# Side-chain replacements in a minibinder against molybdopterin-guanine dinucleotide biosynthesis protein A

Target sequence: MTIRAIILSGGRSNRFGGVHKPAVELGGATVISRILGTVRTVDPLAEVWVAGPSEGLSEAETESVHSIREEPAFAGPLAGIAAACSALQTGEGTTVAGESGDVTLVLAGDMPLITADHLGELIAACRRGEAPATGTDDRGKTQFLCAAWPTALLLARVESIPDPVDGAVRLLFAGLEPTLVDVESSVVADFDTAADFERIHARFDEGVRSDQP

Starting binder sequence: MSEEEKEELLEEFREDMRELLRELRENPENEAETRGEMLLGFQAVRQQFGREAAREFMRSLFQ

In silico complex, binder last:
């Protein structure tokens, strides 16, 4: 049973000079590098697809993933998922993607607080239900870009969408009842002041040792 | 980048952060997402302009 992950890195923000959020550093590692590490903690052999720019990954990390780009560039997260799914189906002489028990994680590249335990719970819920499993926060909001899919179902859902450009990711879930899994650590809590931001900054710096990249 | 260009860009980032602060007050149901974006915005200032500039940036917002 194969674990795959699609990390979406194709987003554009108009805030902060259009900064590429996956490449932002927290405690000496970029957001996208942390997400990749989290996936590899769940399964060191997971095949990883980065849909969009690889900015923020080291050269070694970039060589360890499959890089693809949505067409046209910046066509939205659904287009990124579709490009990755197409590549999964034509990937490198691999046997058919979507065998029983195969799971594909679909992850936004700008969620630095995703944990390996949460991804493990998503995978387990996905396999038990044979249906997508998604995170839900303590306010009941569904995390459409923090999900585990039966790989065959994801491929079929993407194929059913005639034009993914600028499409809403929720279209993949139409008519489905995903299993909801509580997100325990996705929230950056309790910073309302400059001192709070400095406190959080100091915690990330303490977490980085000189032997880390 | 000239000092004038740097200060213009920092003022644009302050406006972006002020918008997020307003969203935090007005849409508390979205607090986790808003705080996450604020954290990434703060770190973007640190990365682009350095730690000292980022500290001054944050102080100017909360004075």
């Amino acid at each position: 049973m194969t674990i795959r992950a699609i990390i979406l890195s194709g987003g554009r923000s108009n805030r902060f000079g259009g900064v590429h959020k996956p490449a932002v550093e927290l405690g000496g590692a970029t957001v996208i590098s942390r997400i990749l590490g989290t996936v590899r903690t769940v399964d060191p052999l997971a095949e990883v697809w980065v849909a969009g720019p690889s900015e923020g990954l080291s050269e070694a990390e970039t060589e360890s993933v499959h890089s693809i780009r949505e067409e046209p560039a910046f066509a939205g997260p659904l287009a990124g998922i579709a490009a990755a799914c197409s590549a999964l189906q034509t990937g490198e002489g691999t046997t058919v993607a979507g065998e029983s028990g195969d799971v594909t994680l679909v992850l936004a590249g700008d969620m630095p607080l995703i944990t390996a335990d949460h991804l493990g719970e998503l995978i387990a819920a996905c396999r038990r239900g044979e249906a997508p499993a998604t995170g839900t926060d303590d306010r009941g909001k569904t995390q459409f870009l923090c999900a585990a899919w039966p790989t065959a179902l994801l491929l079929a859902r993407v194929e059913s969408i005639p034009d993914p450009v600028d499409g809403a990711v929720r279209l993949l879930f139409a008519g489905l009842e995903p299993t909801l899994v509580d997100v325990e650590s996705s929230v950056v809590a309790d910073f309302d002041t400059a001192a709070d931001f400095e406190r959080i900054h100091a915690r990330f710096d303490e977490g980085v040792r000189s032997d880390q990249p | 980048m000239s000092e004038e260009e740097k200060e213009e860009l920092l003022e644009e980032f302050r406006e972006d952060m002020r918008e997020l602060l307003r969203e935090l007050r007005e849409n508390p149901e979205n607090e986790a997402e808003t705080r996450g974006e604020m954290l990434l915005g703060f770190q973007a200032v640190r990365q682009q302009f350095g730690r000292e500039a980022a500290r001054e940036f944050m102080r100017s917002l909360f004075q």

Every statement about binding rests on a predicted score for the interface, and the structures, like the outcomes, were computed rather than measured.

## Helix 1 and its neighbours

The first variant combined Glu19Gln and Glu23Tyr in binder helix 1, and computed binding went down against the starting design, which served as the template. Both glutamates had formed salt bridges with target Arg15. Neither new side chain was charged, and the variant could not be placed reliably on the target. Losing both charge partners for the arginine was a plausible cause, although the two replacements could not be judged separately.

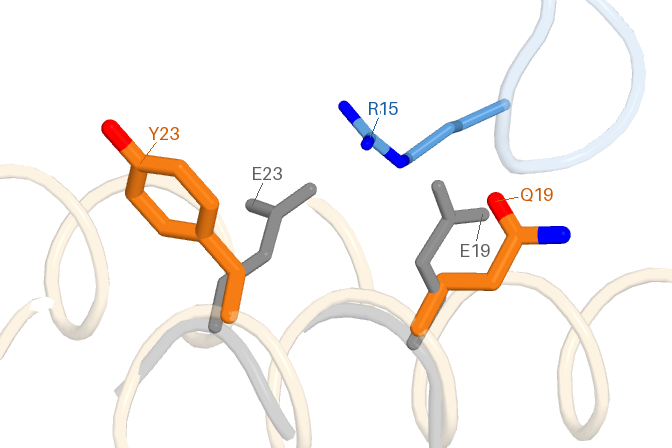
Glu19Gln and Glu23Tyr beside target Arg15, overlaid on the template's pose, with old side chains in gray, new ones in orange and target residues in blue. Throughout, dashed lines are the polar contacts of just the one model drawn; a bond that most other predictions lack is treated as absent in the text.

With Phe13Tyr in helix 1 and Leu40His in helix 2, predicted affinity decreased. Binder Phe13 had rested against target Phe16 and Gly17, and Leu40 against target Lys21, Val24 and Val31. The variant's binding position was uncertain. Both replacements brought polar groups into largely nonpolar contacts, so either might have been responsible.

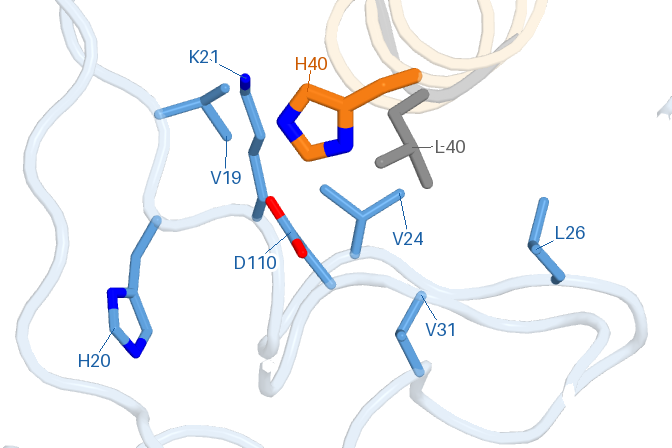
Leu40His, overlaid on the template's pose, near target Lys21, Val24, Leu26 and Val31.

Glu23Asn alone left computed binding essentially unchanged, and the template was kept. The shorter, neutral asparagine gave up the salt bridge and only grazed target Arg15. That bridge therefore seemed dispensable, perhaps because binder Glu19 and Glu37 were still available to pair with the same arginine.

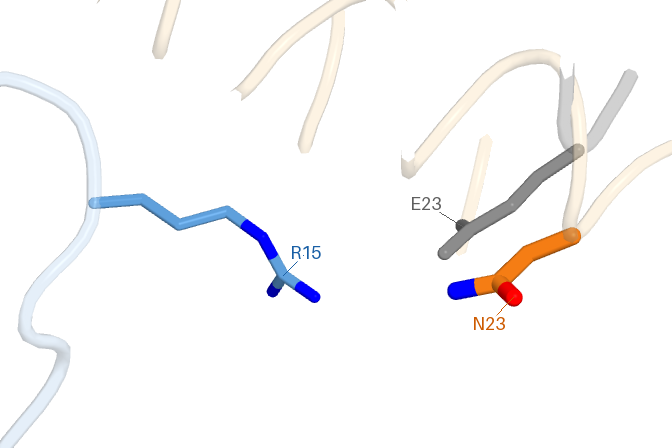
Glu23Asn beside target Arg15.

A variant carrying Met17Trp in helix 1 and Arg59Phe in helix 3 was inferior by the score. Binder Met17 had lain against target Phe16, whereas Arg59 had made only marginal contact with target Ala194 and Glu198. No dependable arrangement of the complex emerged. A rigid indole may have fitted poorly where flexible methionine had been, but an effect of the new phenylalanine could not be excluded.

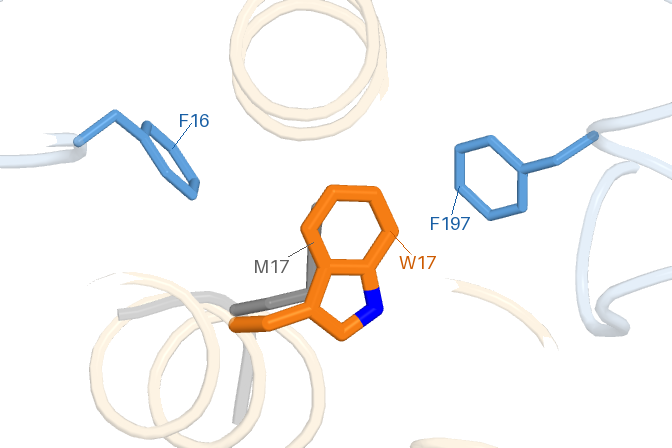
Met17Trp, overlaid on the template's pose, with target Phe16 and Phe197.

## Helices 2 and 3

Leu40Ile, in helix 2, increased predicted affinity and became the new template. Isoleucine retained leucine's contacts with target Lys21, Val24 and Val31 and also reached Asp110. Elsewhere, the backbone of binder Ala32 gained a hydrogen bond to target Gln143, and binder Glu33 settled against target Ala108 and Asp110, while binder Arg46 lost its hydrogen bond to target His201. Branching closer to the backbone may have seated the helix differently while preserving the hydrophobic character that histidine had lacked.

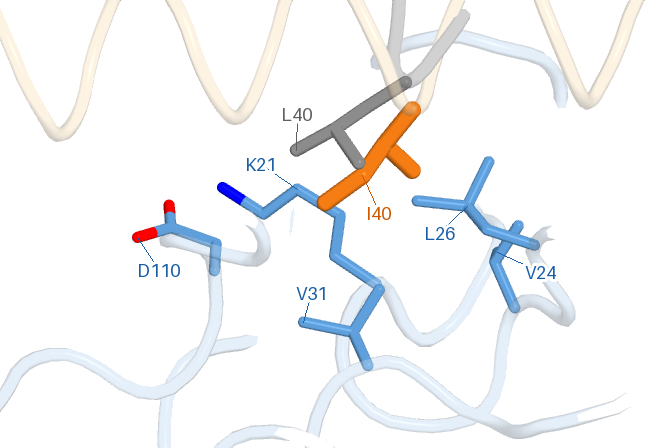
Leu40Ile among target Lys21, Val24, Leu26, Val31 and Asp110.

The modelled interface deteriorated with Met58Tyr in helix 3. Tyrosine kept methionine's contacts with target Ala194 and Phe197 and added Glu198, but binder Leu39 lost both its packing and its backbone hydrogen bond with target His201. The larger ring may have shifted the neighbouring helix, making one new contact at the expense of more useful ones.

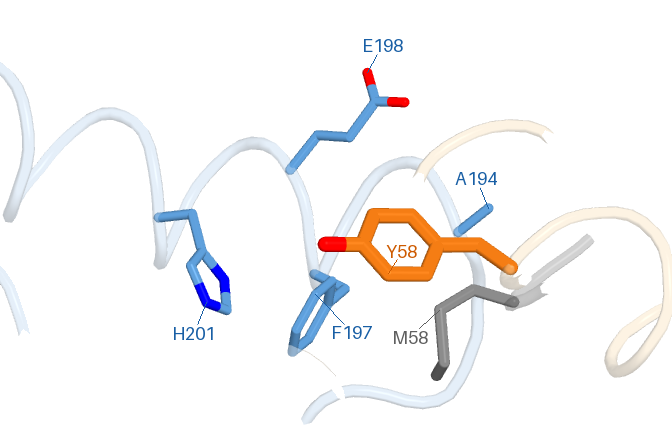
Met58Tyr beside target Ala194, Phe197, Glu198 and His201.

Glu31Asn and Gln43Leu, both in helix 2, together sent computed binding down. Binder Glu31, although close to the like-charged target Asp137, had made a salt bridge with target Arg139 and a backbone hydrogen bond to Gln143. Asparagine kept neither bond. Leu43 still lay against target Val24 and Leu26, but lacked glutamine's contact with His201 and its hydrogen bond to the Glu25 backbone.

Binder Pro28, Ala32 and Glu33 also lost contacts. Arg46 recovered its bond to target His201 and binder Phe62 reached target Ala194, but these gains apparently did not offset the polar anchors removed at the two positions.

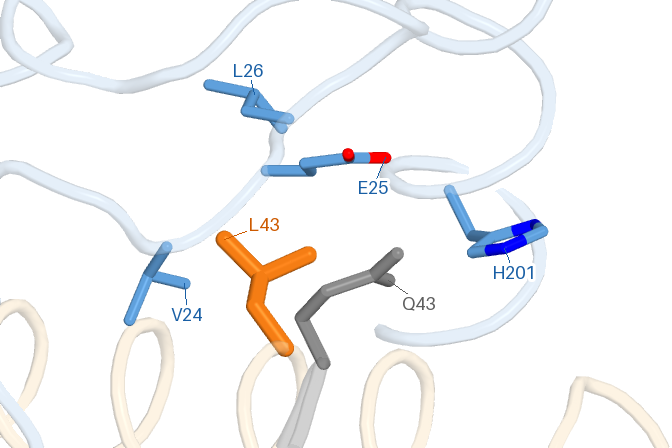
Gln43Leu with target Val24, Glu25, Leu26 and His201.

Glu33Ala, in helix 2, made no appreciable difference by the score and was not carried forward. The glutamate had pressed against target Ala108, Asp110 and Met111, all of which alanine scarcely reached. Relief from the repulsion between Glu33 and Asp110 may have balanced the lost packing.

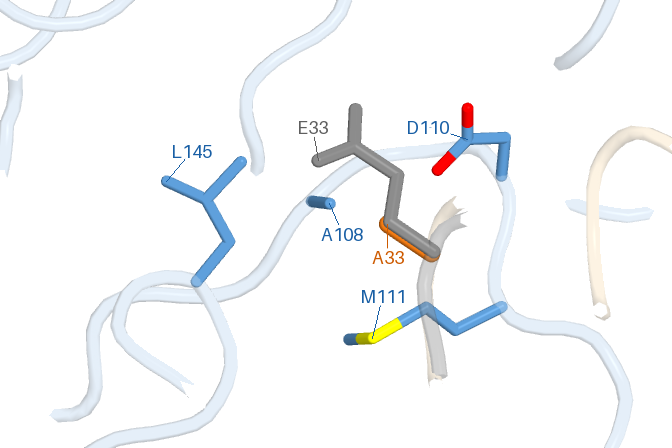
Glu33Ala near target Ala108, Asp110, Met111 and Leu145.

Predicted affinity decreased when Leu39Ala was introduced in the same helix. Binder Leu39 had occupied a largely hydrophobic site formed by target Leu113, Phe191, Phe197, Ile200 and His201, with a backbone hydrogen bond to the histidine. With only a methyl group there, the prediction no longer settled on a trustworthy complex. This single replacement suggested that filling the site helped to hold the binder in place.

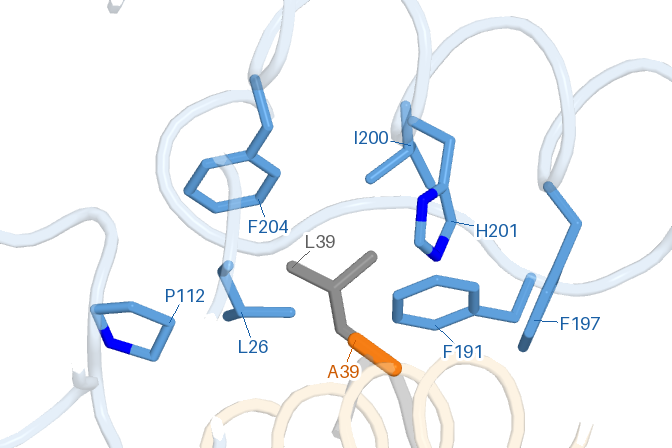
Leu39Ala with target Phe191, Phe197, Ile200, His201 and Phe204.

Pairing Ala32Ser with Glu37Gln, again in helix 2, gave a variant that was inferior by the score. Ser32 lost alanine's backbone hydrogen bond to target Gln143. Gln37 escaped the like charge of target Asp110 but surrendered the salt bridges to target Arg15 and Lys21. Binder Glu33 lost packing and Leu39 its backbone hydrogen bond, although binder Gln43 gained a hydrogen bond to target His201. The missing salt bridges offered a likely explanation, but serine's share was unresolved.

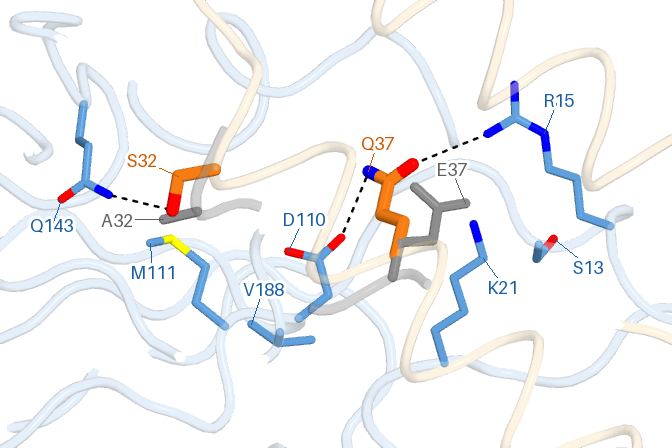
Ala32Ser and Glu37Gln with target Arg15, Lys21, Asp110 and Gln143.

## The binder's face toward target Arg15 and Phe16

Computed binding went down with Leu20Glu in helix 1. Binder Leu20 had nestled against target Arg15 and Phe16, and without it the binder's placement became unclear. Although a glutamate could in principle have paired with the arginine, its charge was probably a poor match for the aromatic ring alongside.

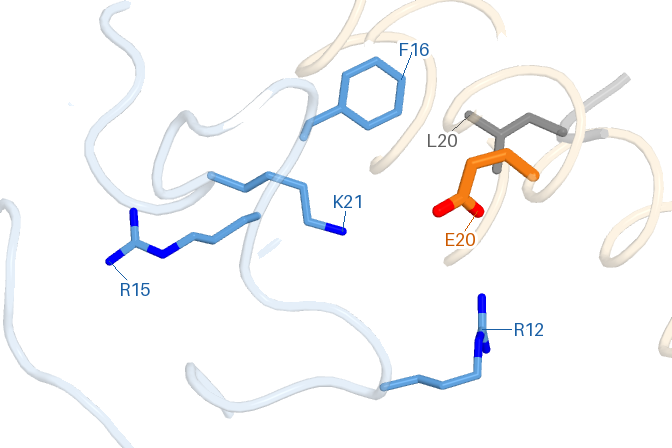
Leu20Glu near target Arg12, Arg15, Phe16 and Lys21.

Leu20Phe decreased predicted affinity sharply. It preserved the nonpolar character of the contact with target Arg15 and Phe16, yet it too gave no credible binding geometry. Taken with the glutamate result, this suggested that the position needed leucine's size and shape as well as its hydrophobicity.

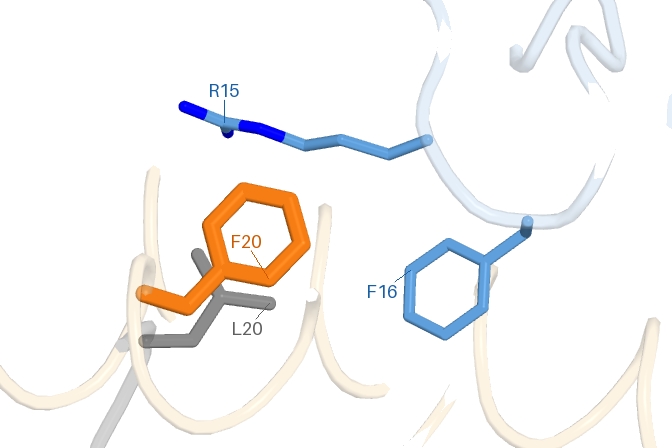
Leu20Phe beside target Arg15 and Phe16.

Two helix 1 replacements, Phe13Val and Leu24Ala, made the modelled interface deteriorate. Binder Phe13 had covered target Phe16 and Gly17, while Leu24 had only brushed target Arg139. The variant's contacts could not be assigned with confidence. Valine may have been too small to stand in for the ring, though trimming Leu24 could also have disturbed the binder's own packing.

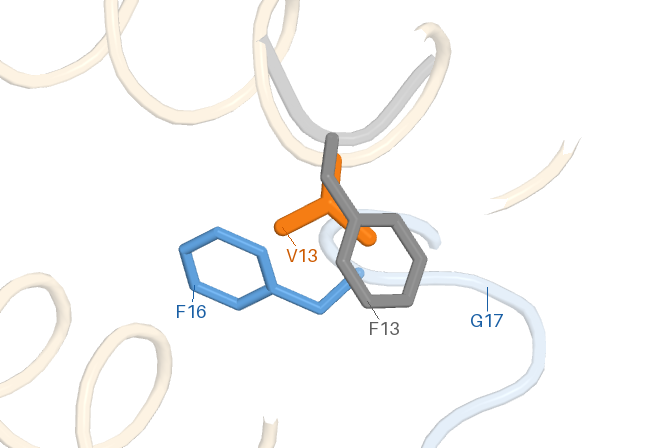
Phe13Val beside target Phe16 and Gly17.

With Ala44Val in helix 2 and Arg51Glu in helix 3, computed binding went up, and both replacements entered the template. Binder Ala44 had hardly reached target Phe16, whereas valine packed against target Val19. Glu51 gave up arginine's salt bridge with target Asp205 and made no persistent contact, and binder Gln43 stopped packing against target His201. The added nonpolar contact was the more obvious source of the gain, but neither replacement was tested alone.

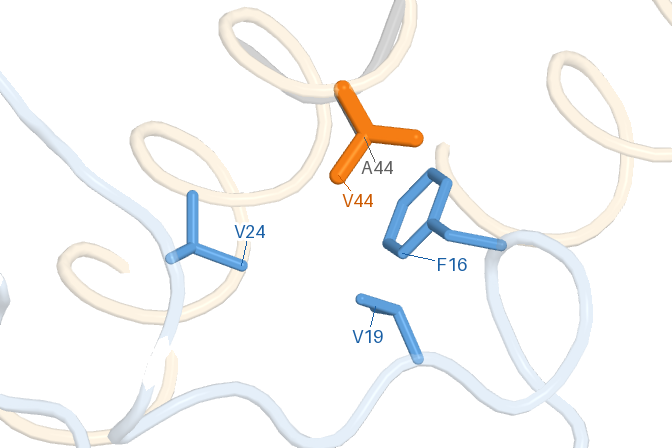
Ala44Val with target Phe16, Val19 and Val24.

The combination of Phe13Gln in helix 1 and Gln47His in helix 2 was far inferior by the score. Binder Gln47 had been at the fringe of target Glu25, while Phe13 had supplied an aromatic surface for target Phe16 and Gly17. The resulting complex was too uncertain to interpret. Tyrosine, valine and glutamine at position 13 had each accompanied a decline, pointing to a preference for phenylalanine, although each had come with a second replacement.

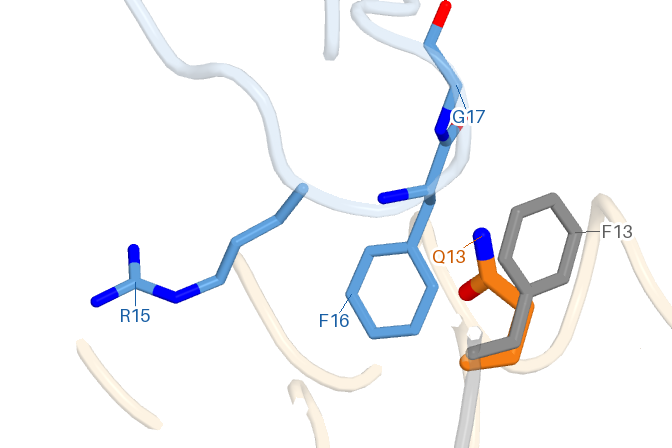
Phe13Gln, overlaid on the template's pose, near target Arg15, Phe16 and Gly17.

## The loop leading into helix 2

Glu29Tyr in the binder's loop and Ala32Phe in helix 2 increased predicted affinity greatly, and both were carried forward. Tyr29 kept the contact with target Phe144 and added Lys141, at the cost of glutamate's salt bridge to target Arg170. Phe32 retained the backbone hydrogen bond to target Gln143, and now packed against that residue and target Met111, Ile114, Gly135, Thr136, Asp137, Cys146 and Val183.

Nearby, binder Pro28 gained a backbone hydrogen bond to target Gln143, Glu31 packed against target Asp137, and Glu33 against target Leu145. The phenyl ring appeared to fill a partly hydrophobic pocket beyond the reach of alanine or serine. That made it the likelier contributor, though the gain belonged to the pair.

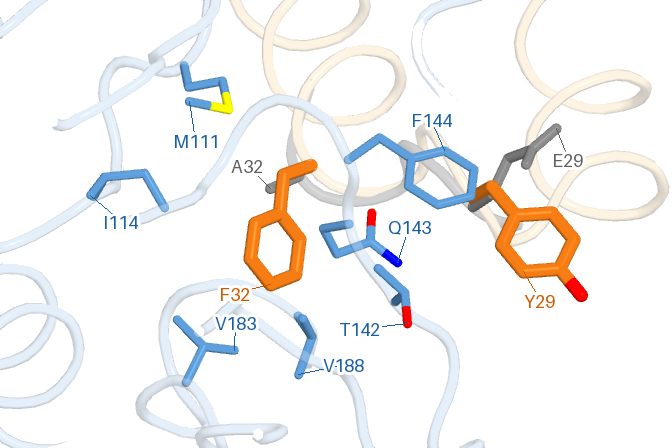
Glu29Tyr and Ala32Phe with target Met111, Ile114, Gln143, Phe144 and Val183.

## What the target wanted from a binder

The best design carried Glu29Tyr, Ala32Phe, Leu40Ile, Ala44Val and Arg51Glu. It was far superior to the starting design by the score, and its interface was predicted with confidence.

Final binder sequence: MSEEEKEELLEEFREDMRELLRELRENPYNEFETRGEMLIGFQVVRQQFGEEAAREFMRSLFQ

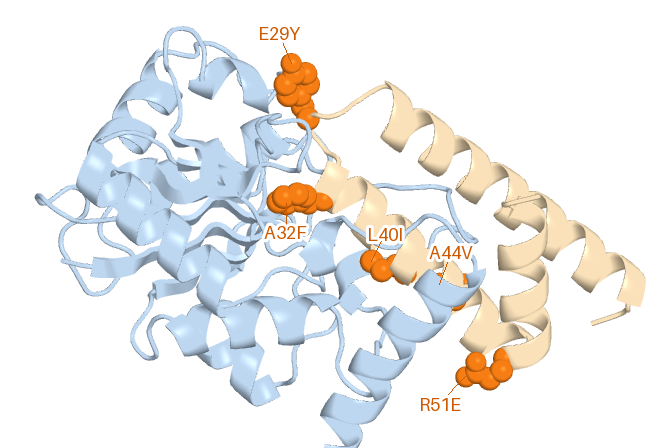
The whole final complex, with the target in pale blue, the binder in pale orange and the side chains that differ from the start as orange spheres.

The predictions favored well-fitted hydrophobic side chains along binder helix 2. Single replacements supported leucine at 39, in the site around target Phe191 and Phe197, and isoleucine at 40, against target Val24 and Val31. Paired replacements supported phenylalanine at 32, near target Met111 and Ile114, tyrosine at 29, against target Phe144, and valine at 44, against target Val19. On the flanking helices, the models preferred leucine at 20 and probably phenylalanine at 13 against target Phe16, and methionine over tyrosine at 58 against target Phe197.

Among the binder's polar residues, the predictions tentatively favored keeping Glu19 and Glu37 opposite target Arg15 and, for Glu37, Lys21, along with Glu31 opposite target Arg139 and Gln43 at the target Glu25 backbone. Glu23 and Glu33 were individually expendable. Glu51 ended up near the like-charged target Asp205 and was never shown to help by itself. The changes to avoid, by these predictions, were emptying the Leu39 site, putting a charge at 20, adding aromatic bulk at 20 or 58, and removing several polar anchors at once.